Side-chain swaps in a minibinder against prefoldin subunit alpha

The target was prefoldin subunit alpha from unclassified Euryarchaeota.

Target sequence: MSASETDLRRAVTILDQYRAQLESLQRQQEVLSLSLEELMRAKETLSRYQKAGKEAEILVPVGANAFVFGKVADASRALIGIGSDVVLKEPIPKAVERLDGRIRNLQEAAGSLSQRVAELDARVSAQEEFVQGAYERLEDKRSGIPAGKPSG

Starting binder sequence: SEEERERRRERMVEVAQEILRAAREIRREAREAGMSRLDTFLAQLQAILRILENNPDVTILNVGELAQ

The predicted pose of the binder on its target:
Amino acid sequence: MSASETDLRRAVTILDQYRAQLESLQRQQEVLSLSLEELMRAKETLSRYQKAGKEAEILVPVGANAFVFGKVADASRALIGIGSDVVLKEPIPKAVERLDGRIRNLQEAAGSLSQRVAELDARVSAQEEFVQGAYERLEDKRSGIPAGKPSG
Amino acid sequence: SEEERERRRERMVEVAQEILRAAREIRREAREAGMSRLDTFLAQLQAILRILENNPDVTILNVGELAQ
Repeated sequence: MSASETDLRRAVTILDQYRAQLESLQRQQEVLSLSLEELMRAKETLSRYQKAGKEAEILVPVGANAFVFGKVADASRALIGIGSDVVLKEPIPKAVERLDGRIRNLQEAAGSLSQRVAELDARVSAQEEFVQGAYERLEDKRSGIPAGKPSG
Repeated sequence: SEEERERRRERMVEVAQEILRAAREIRREAREAGMSRLDTFLAQLQAILRILENNPDVTILNVGELAQ
């Protein structure tokens, strides 16, 4: 195996490793994004429900751009699942405060992850250029270009 | 009164329509700009909340569901 072939194989192996890592981080980004959206929807819903007040007429989206009319029964408390089939009835301001904390923590994690993705994406791009160069050197050698004729 | 309730419900429908149009427009623009899923969601949510601020007598819950 020639030095040019060894260089190309090594470069491709490194590129594959970087791409696998990038894909893993991007999957984590998607999970965090979905979690953040869910928490933000819950917080916005609880806040508007409380602000609307008891007996207020409201619109509730139910998916597929569909809405139902409703009326607020209890504007001060909500039922919050806390795990293990347990539901806690608590004041909405407390539930919103807890949601804010969770949102802040996920936003920090998402920011850190976004930076890691950008750094790894740059490494992938640089390695792609390196692989292309190694490939071109191998193709020049295979095409029979005389060893004493450098391209300019 | 019954007239007031009917008028409020009509405004709710109009505001819901405005929200759906805004969310669709922002999704299209975000896709063309290559924006991330999260950035698109935040842009849509901000636009929806702005519409609701201009219509304080209308209450629509779970508006983040409309940011798709």

All structures and effects on binding described here were predicted by computation, not measured in a laboratory.

Step 1. Introduced into the starting binder, L20F+E65D was a predicted setback for binding. In the parent, meaning the best design so far, L20 of the first helix lay against target N65 and F67, while E65 of the C-terminal loop rested on target P61. The variant could not be placed on the target reliably. Either the bulkier ring or the shorter acid may have been responsible.

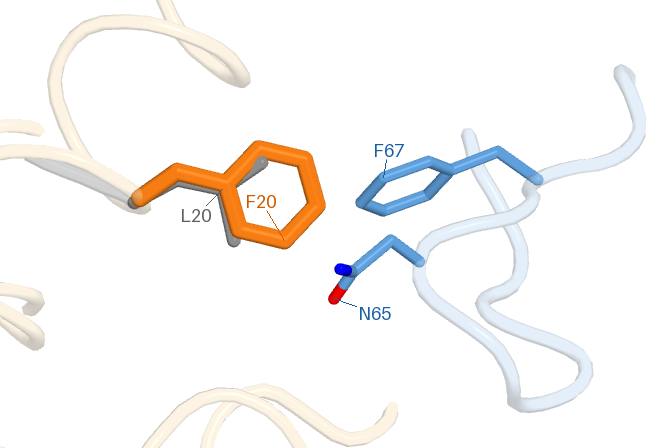
L20F beside target N65 and F67, with the old side chain in gray, the new one in orange and target residues in blue. Throughout, dashed lines are the polar contacts of just the one model drawn; a bond that most other predictions lack is treated as absent in the text.

Step 2. According to the prediction, L20I made the binder no better or worse at holding the target. Isoleucine met the same target residues, N65 and F67, suggesting that this patch accepted either branching pattern in an aliphatic side chain of this size. The parent kept L20.

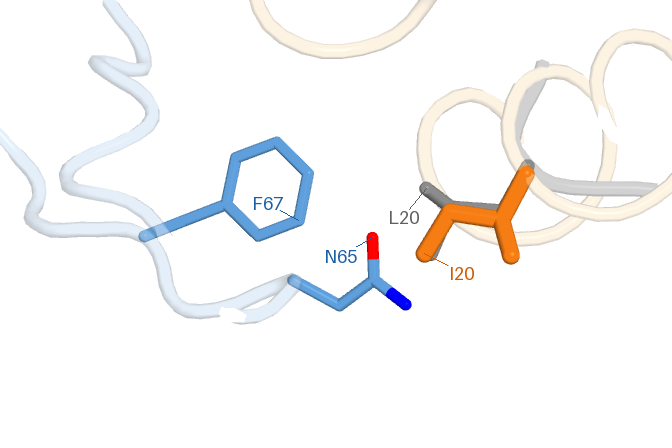
L20I with target N65 and F67.

Step 3. Carrying L61Y, the modelled complex appeared far less stable than the parent. Binder L61, in the loop, had nestled among target R48, Y49 and I58 while its backbone hydrogen-bonded to target L59. With tyrosine, no dependable binding arrangement emerged. A long, rigid phenol was probably too large for this recess between a target helix and strand.

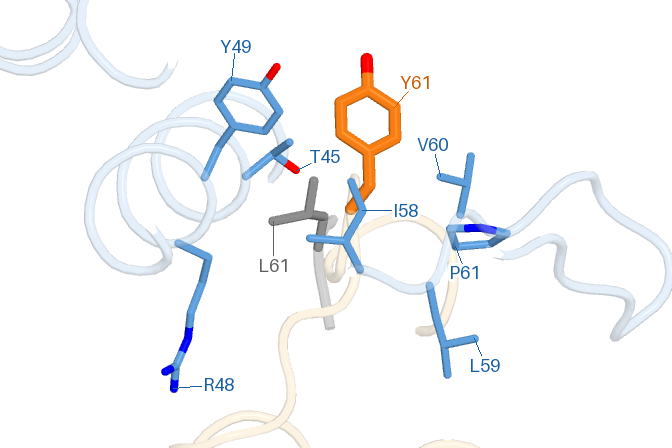
L61Y among target T45, R48, Y49, I58 and L59.

Step 4. The model suggested that R5L+G64R left affinity much lower than before. Binder R5, in the first helix, had only grazed target E57, and G64, in the loop, had only grazed target R41. The variant's placement was uncertain. Removing a positive charge near a glutamate and adding one near an arginine could each have been unfavorable, but the two swaps were not separated.

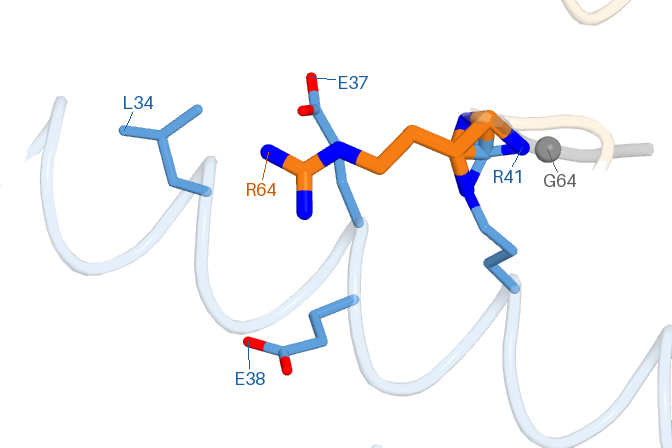
G64R near target L34, E37, E38 and R41.

Step 5. In this binder, R5Y+N62H was a predicted loss for binding. Beyond R5's slight contact with target E57, the parent had used loop residue N62 to hydrogen-bond to target T45 and to lie against T45 and P61. The model found no trustworthy position for the variant. Histidine may have failed to reproduce the compact amide's bonding geometry, although tyrosine could also have contributed.

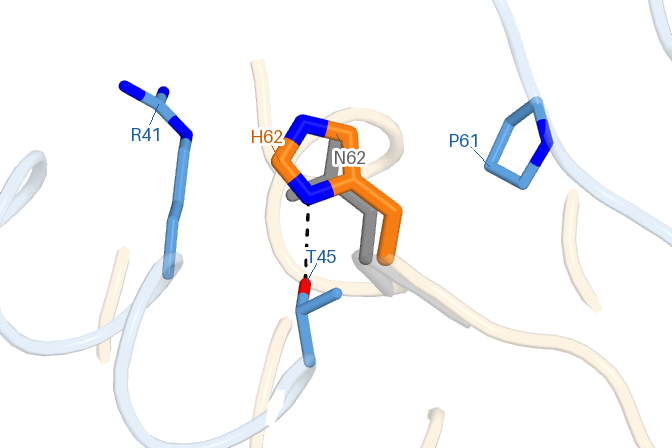
N62H near target R41, T45 and P61.

Step 6. By the prediction, L66I left the binder about as good at holding the target. Both side chains at this loop position covered target P61 and F67, although binder M12 lost its contact with target E57 in the variant. The nonpolar patch seemed indifferent to the choice of isomer, and the parent retained L66.

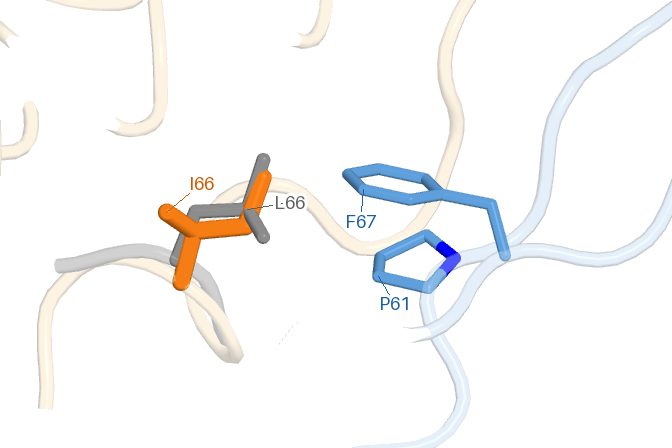
L66I against target P61 and F67.

Step 7. With I60L, the computed complex appeared less stable than the parent. Binder I60 had leaned on target L59, between two loop residues whose backbones bonded to that same leucine. The variant had no well-defined docking position. Isoleucine branches at its beta carbon and favors an extended backbone, so it may have supported this strand-like pairing better than leucine could.

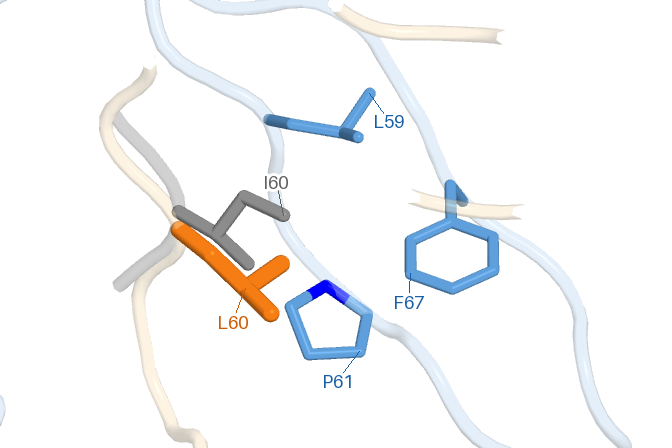
I60L near target L59, P61 and F67.

Step 8. The model suggested that L61I raised affinity. Isoleucine kept the contacts with target R48, Y49 and I58 and the backbone bond to L59, and additionally reached T45 and V60. Binder E65 also came to touch target G63. The same volume, branched nearer the backbone, apparently fitted the recess better and may have steadied the extended loop. This variant became the parent.

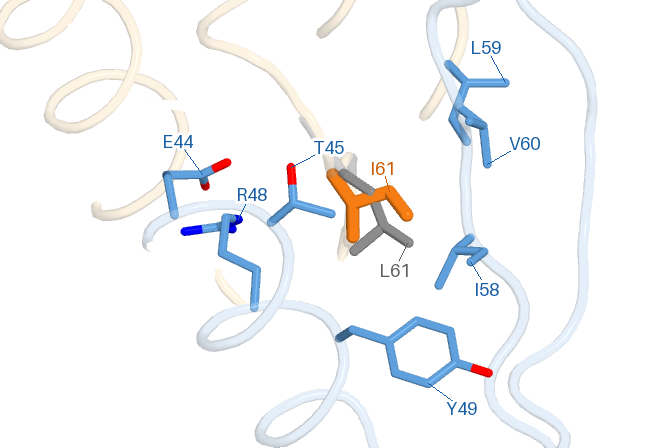
L61I among target T45, R48, Y49, I58 and V60.

Step 9. Introduced into the new parent, F41H was a predicted setback. Binder F41, in the second helix, had lain across target E37 and M40. Histidine kept E37 and even hydrogen-bonded to it, but lost M40. Binder I60 gained target P61, while binder R8 and R37 lost salt bridges to target E57 and E37, and binder L38 left target L36. The new hydrogen bond seemed poor compensation for reduced nonpolar coverage.

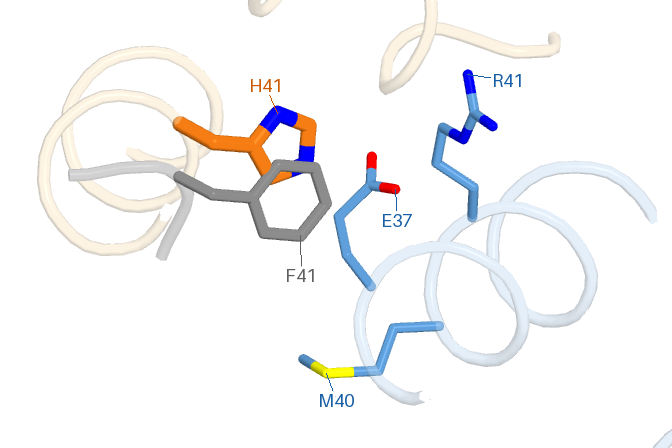
F41H with target E37, M40 and R41.

Step 10. According to the prediction, T59N made the binder better at holding the target. Like threonine, asparagine at this loop position touched target A52 and I58 and kept the backbone bond to L59, but it added a hydrogen bond to the backbone of target E57. That extra tie to the strand plausibly outweighed the lapsed contacts of binder R8, L20 and I61 with target E57, N65 and T45, respectively. The parent now carried T59N+L61I.

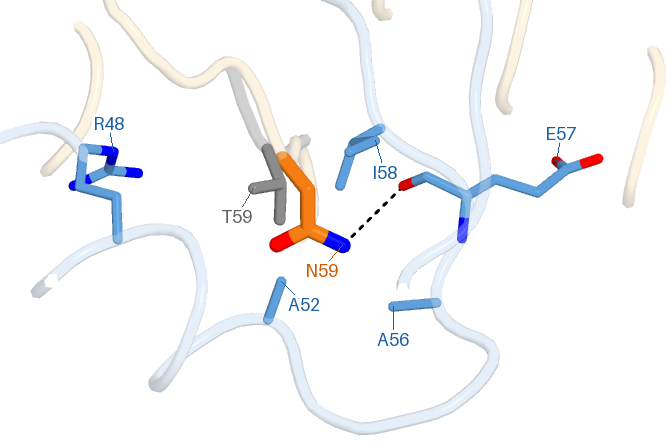
T59N beside target A52, E57 and I58.

Step 11. Carrying L52G, the predicted complex appeared far less stable than the parent. Binder L52, in the second helix, had pressed against target R48, which glycine scarcely reached. Binder R8 recovered its salt bridge to target E57 and binder G64 gained a backbone hydrogen bond to target R41, yet neither made up the deficit. Glycine probably cost both nonpolar contact and helix stability.

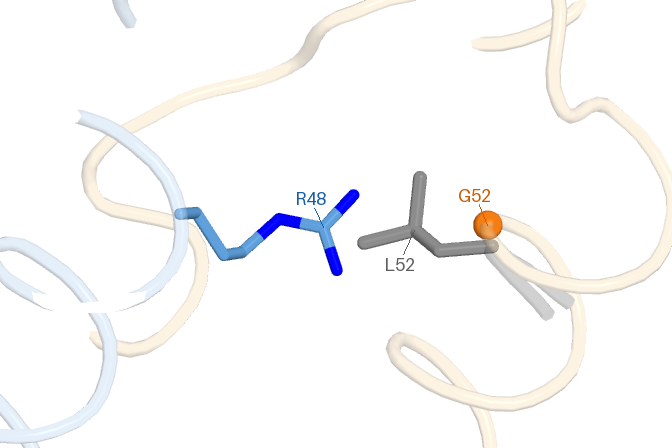
L52G beside target R48.

Step 12. The model suggested that R9I+F41H left affinity far lower than before. Binder R9, in the first helix, had formed a salt bridge with target E57 and rested on F69, whereas isoleucine made no lasting contact. Binder H41 kept target E37 but gave up M40 and R41. Contacts gained by binder R8, L20 and I60 did not offset this. F41H alone had been unfavorable in an earlier parent, so R9I's share was uncertain.

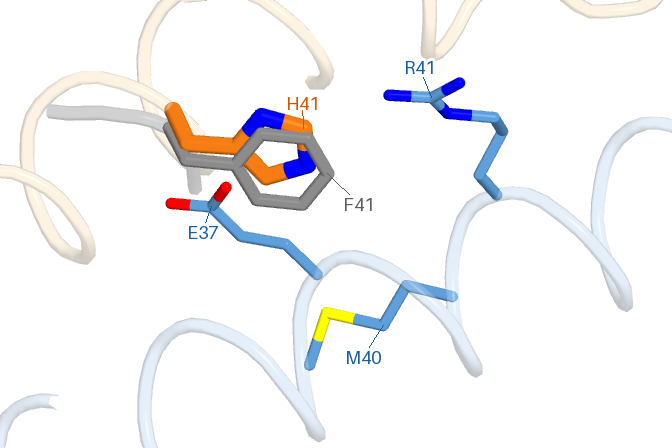
F41H, one of the two swaps, with target E37, M40 and R41.

Step 13. Placed in this binder, I26V was predicted to be neutral for binding. Neither residue at this first-helix position made persistent contact with the target, and the loss of one methylene group was apparently tolerated. The salt bridge from binder R8 to target E57 returned without clear benefit, and the parent was unchanged.

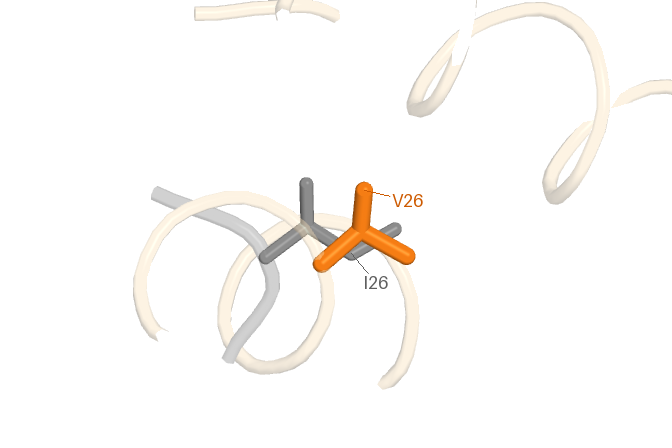
I26V, with no target residue close enough to be drawn.

Step 14. By the prediction, A23V+I61L made the binder much worse at holding the target. Position 23, in the first helix, stayed out of regular contact. Leucine at binder position 61 met the same target residues as isoleucine, and binder L49 gained target E44, so the contacts did not explain the decline. Undoing step 8 probably contributed, though valine, a poorer helix former than alanine, may also have disturbed the fold.

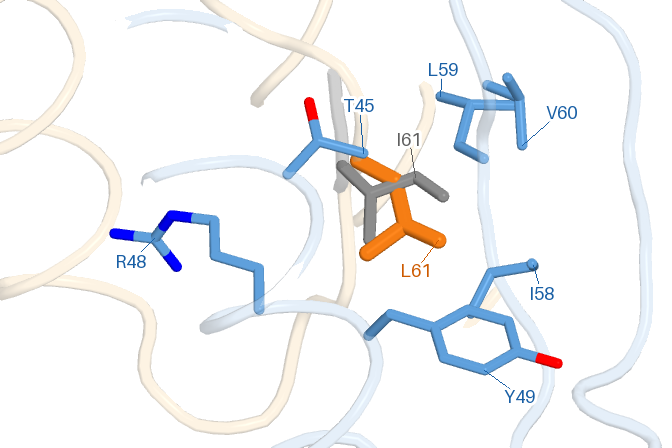
I61L among target R48, Y49, I58, L59 and V60.

Step 15. With F41R, the modelled complex appeared much less stable than the parent. The binder's phenyl ring had covered target E37, M40 and R41, but arginine only brushed L34 and E37. Binder L20 regained target N65, while binder R37 lost its salt bridge to target E37, and binder L38 and L42 parted from target L36 and M40. As with histidine, a more polar residue seemed to loosen this stretch of helix, despite the acid nearby.

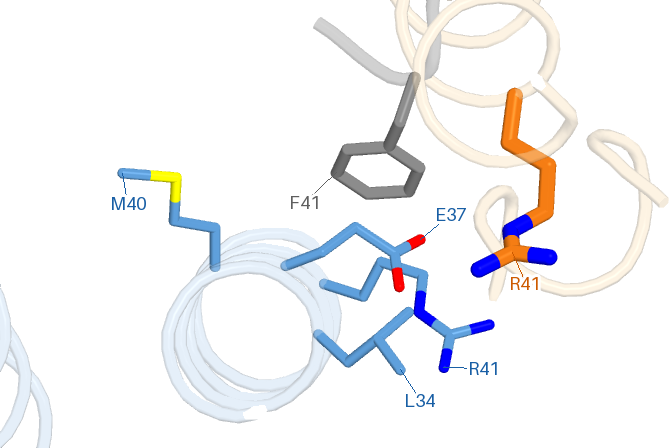
F41R near target L34, E37, M40 and R41.

Step 16. The model suggested that R37K left affinity about where it was. Binder R37, in the second helix, had lain against target L34 and formed a salt bridge with E37, whereas lysine hardly met E37. Binder R8 meanwhile regained its bridge to target E57. Either the lost contacts mattered little or the exchange balanced out. The parent kept R37.

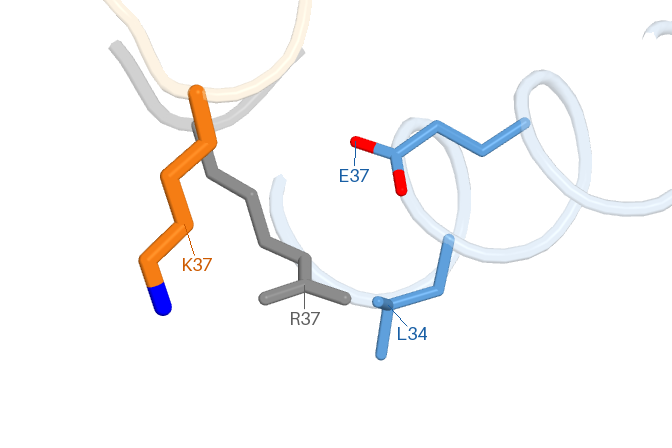
R37K near target L34 and E37.

Step 17. Introduced together, L45I+I60F was a large predicted setback. Binder position 45, in the second helix, lost its faint contact with target E44. Binder F60 preserved both the contact with target L59 and a backbone hydrogen bond to R48, and binder I61 regained target T45. These small shifts did not account for the result. Beta branching had been added to a helix and removed from the extended loop, and either might have been costly.

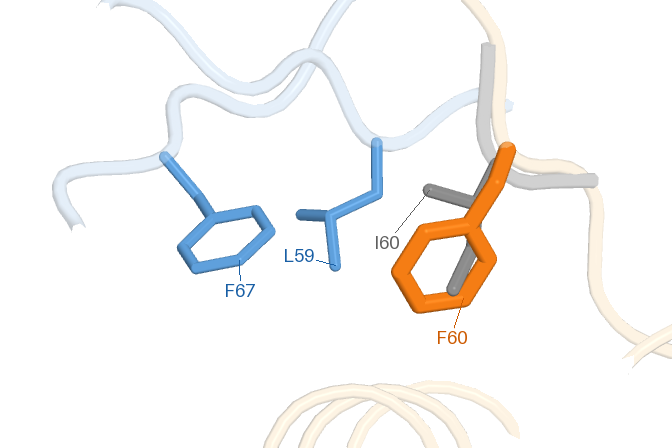
I60F beside target L59 and F67.

Step 18. According to the prediction, E53D+Q68N made the binder better at holding the target. Neither original residue had engaged it consistently. Binder D53, in the second helix, formed a salt bridge with target R48, while the terminal N68 just skimmed target E37. Binder I60 lost its backbone hydrogen bond to target R48. The new charge pair was a plausible cause of the gain, although neither swap was tried alone. Both were kept.

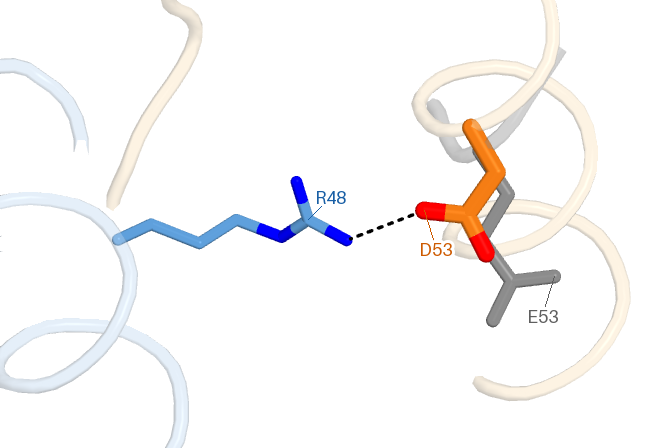
E53D with target R48.

The best design overall carried E53D+T59N+L61I+Q68N. Its interface was modelled with confidence, and it was predicted to bind far better than the starting binder.

Final binder sequence: SEEERERRRERMVEVAQEILRAAREIRREAREAGMSRLDTFLAQLQAILRILDNNPDVNIINVGELAN

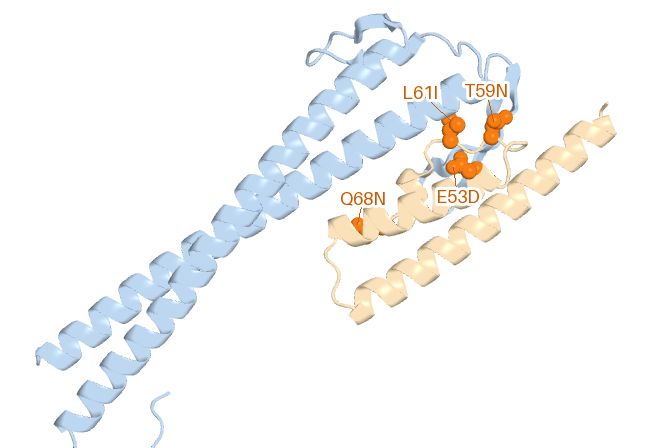
The whole final complex, with the target in pale blue, the binder in pale orange and the side chains changed from the start as orange spheres.

The predictions favored a binder whose loop ran along the target's strand and paired with the backbone of target L59. In that loop, they preferred asparagine at 59 to bond to the target's E57 backbone, isoleucine at 60, and isoleucine at 61 to fill the recess lined by target R48, Y49, I58 and V60. Binder N62 supplied hydrogen bonds to target T45 and P61 in the final model.

On either side, the favored design offered nonpolar surfaces: binder M12 against the target's strands, leucine or isoleucine at 20 and 66 against target F67, F41 over target M40, and L52 against target R48. Complementary charges accompanied them, with binder R8 and R9 facing target E57 and binder D53 facing target R48, although their separate contributions were not established. Arginine and lysine served about equally at binder position 37.

The predictions disfavored tyrosine at binder position 61, leucine at 60, histidine or arginine at 41, and glycine at 52. Above all, this target appeared to want compact, beta-branched side chains at 60 and 61, with polar contacts added without sacrificing nonpolar cover.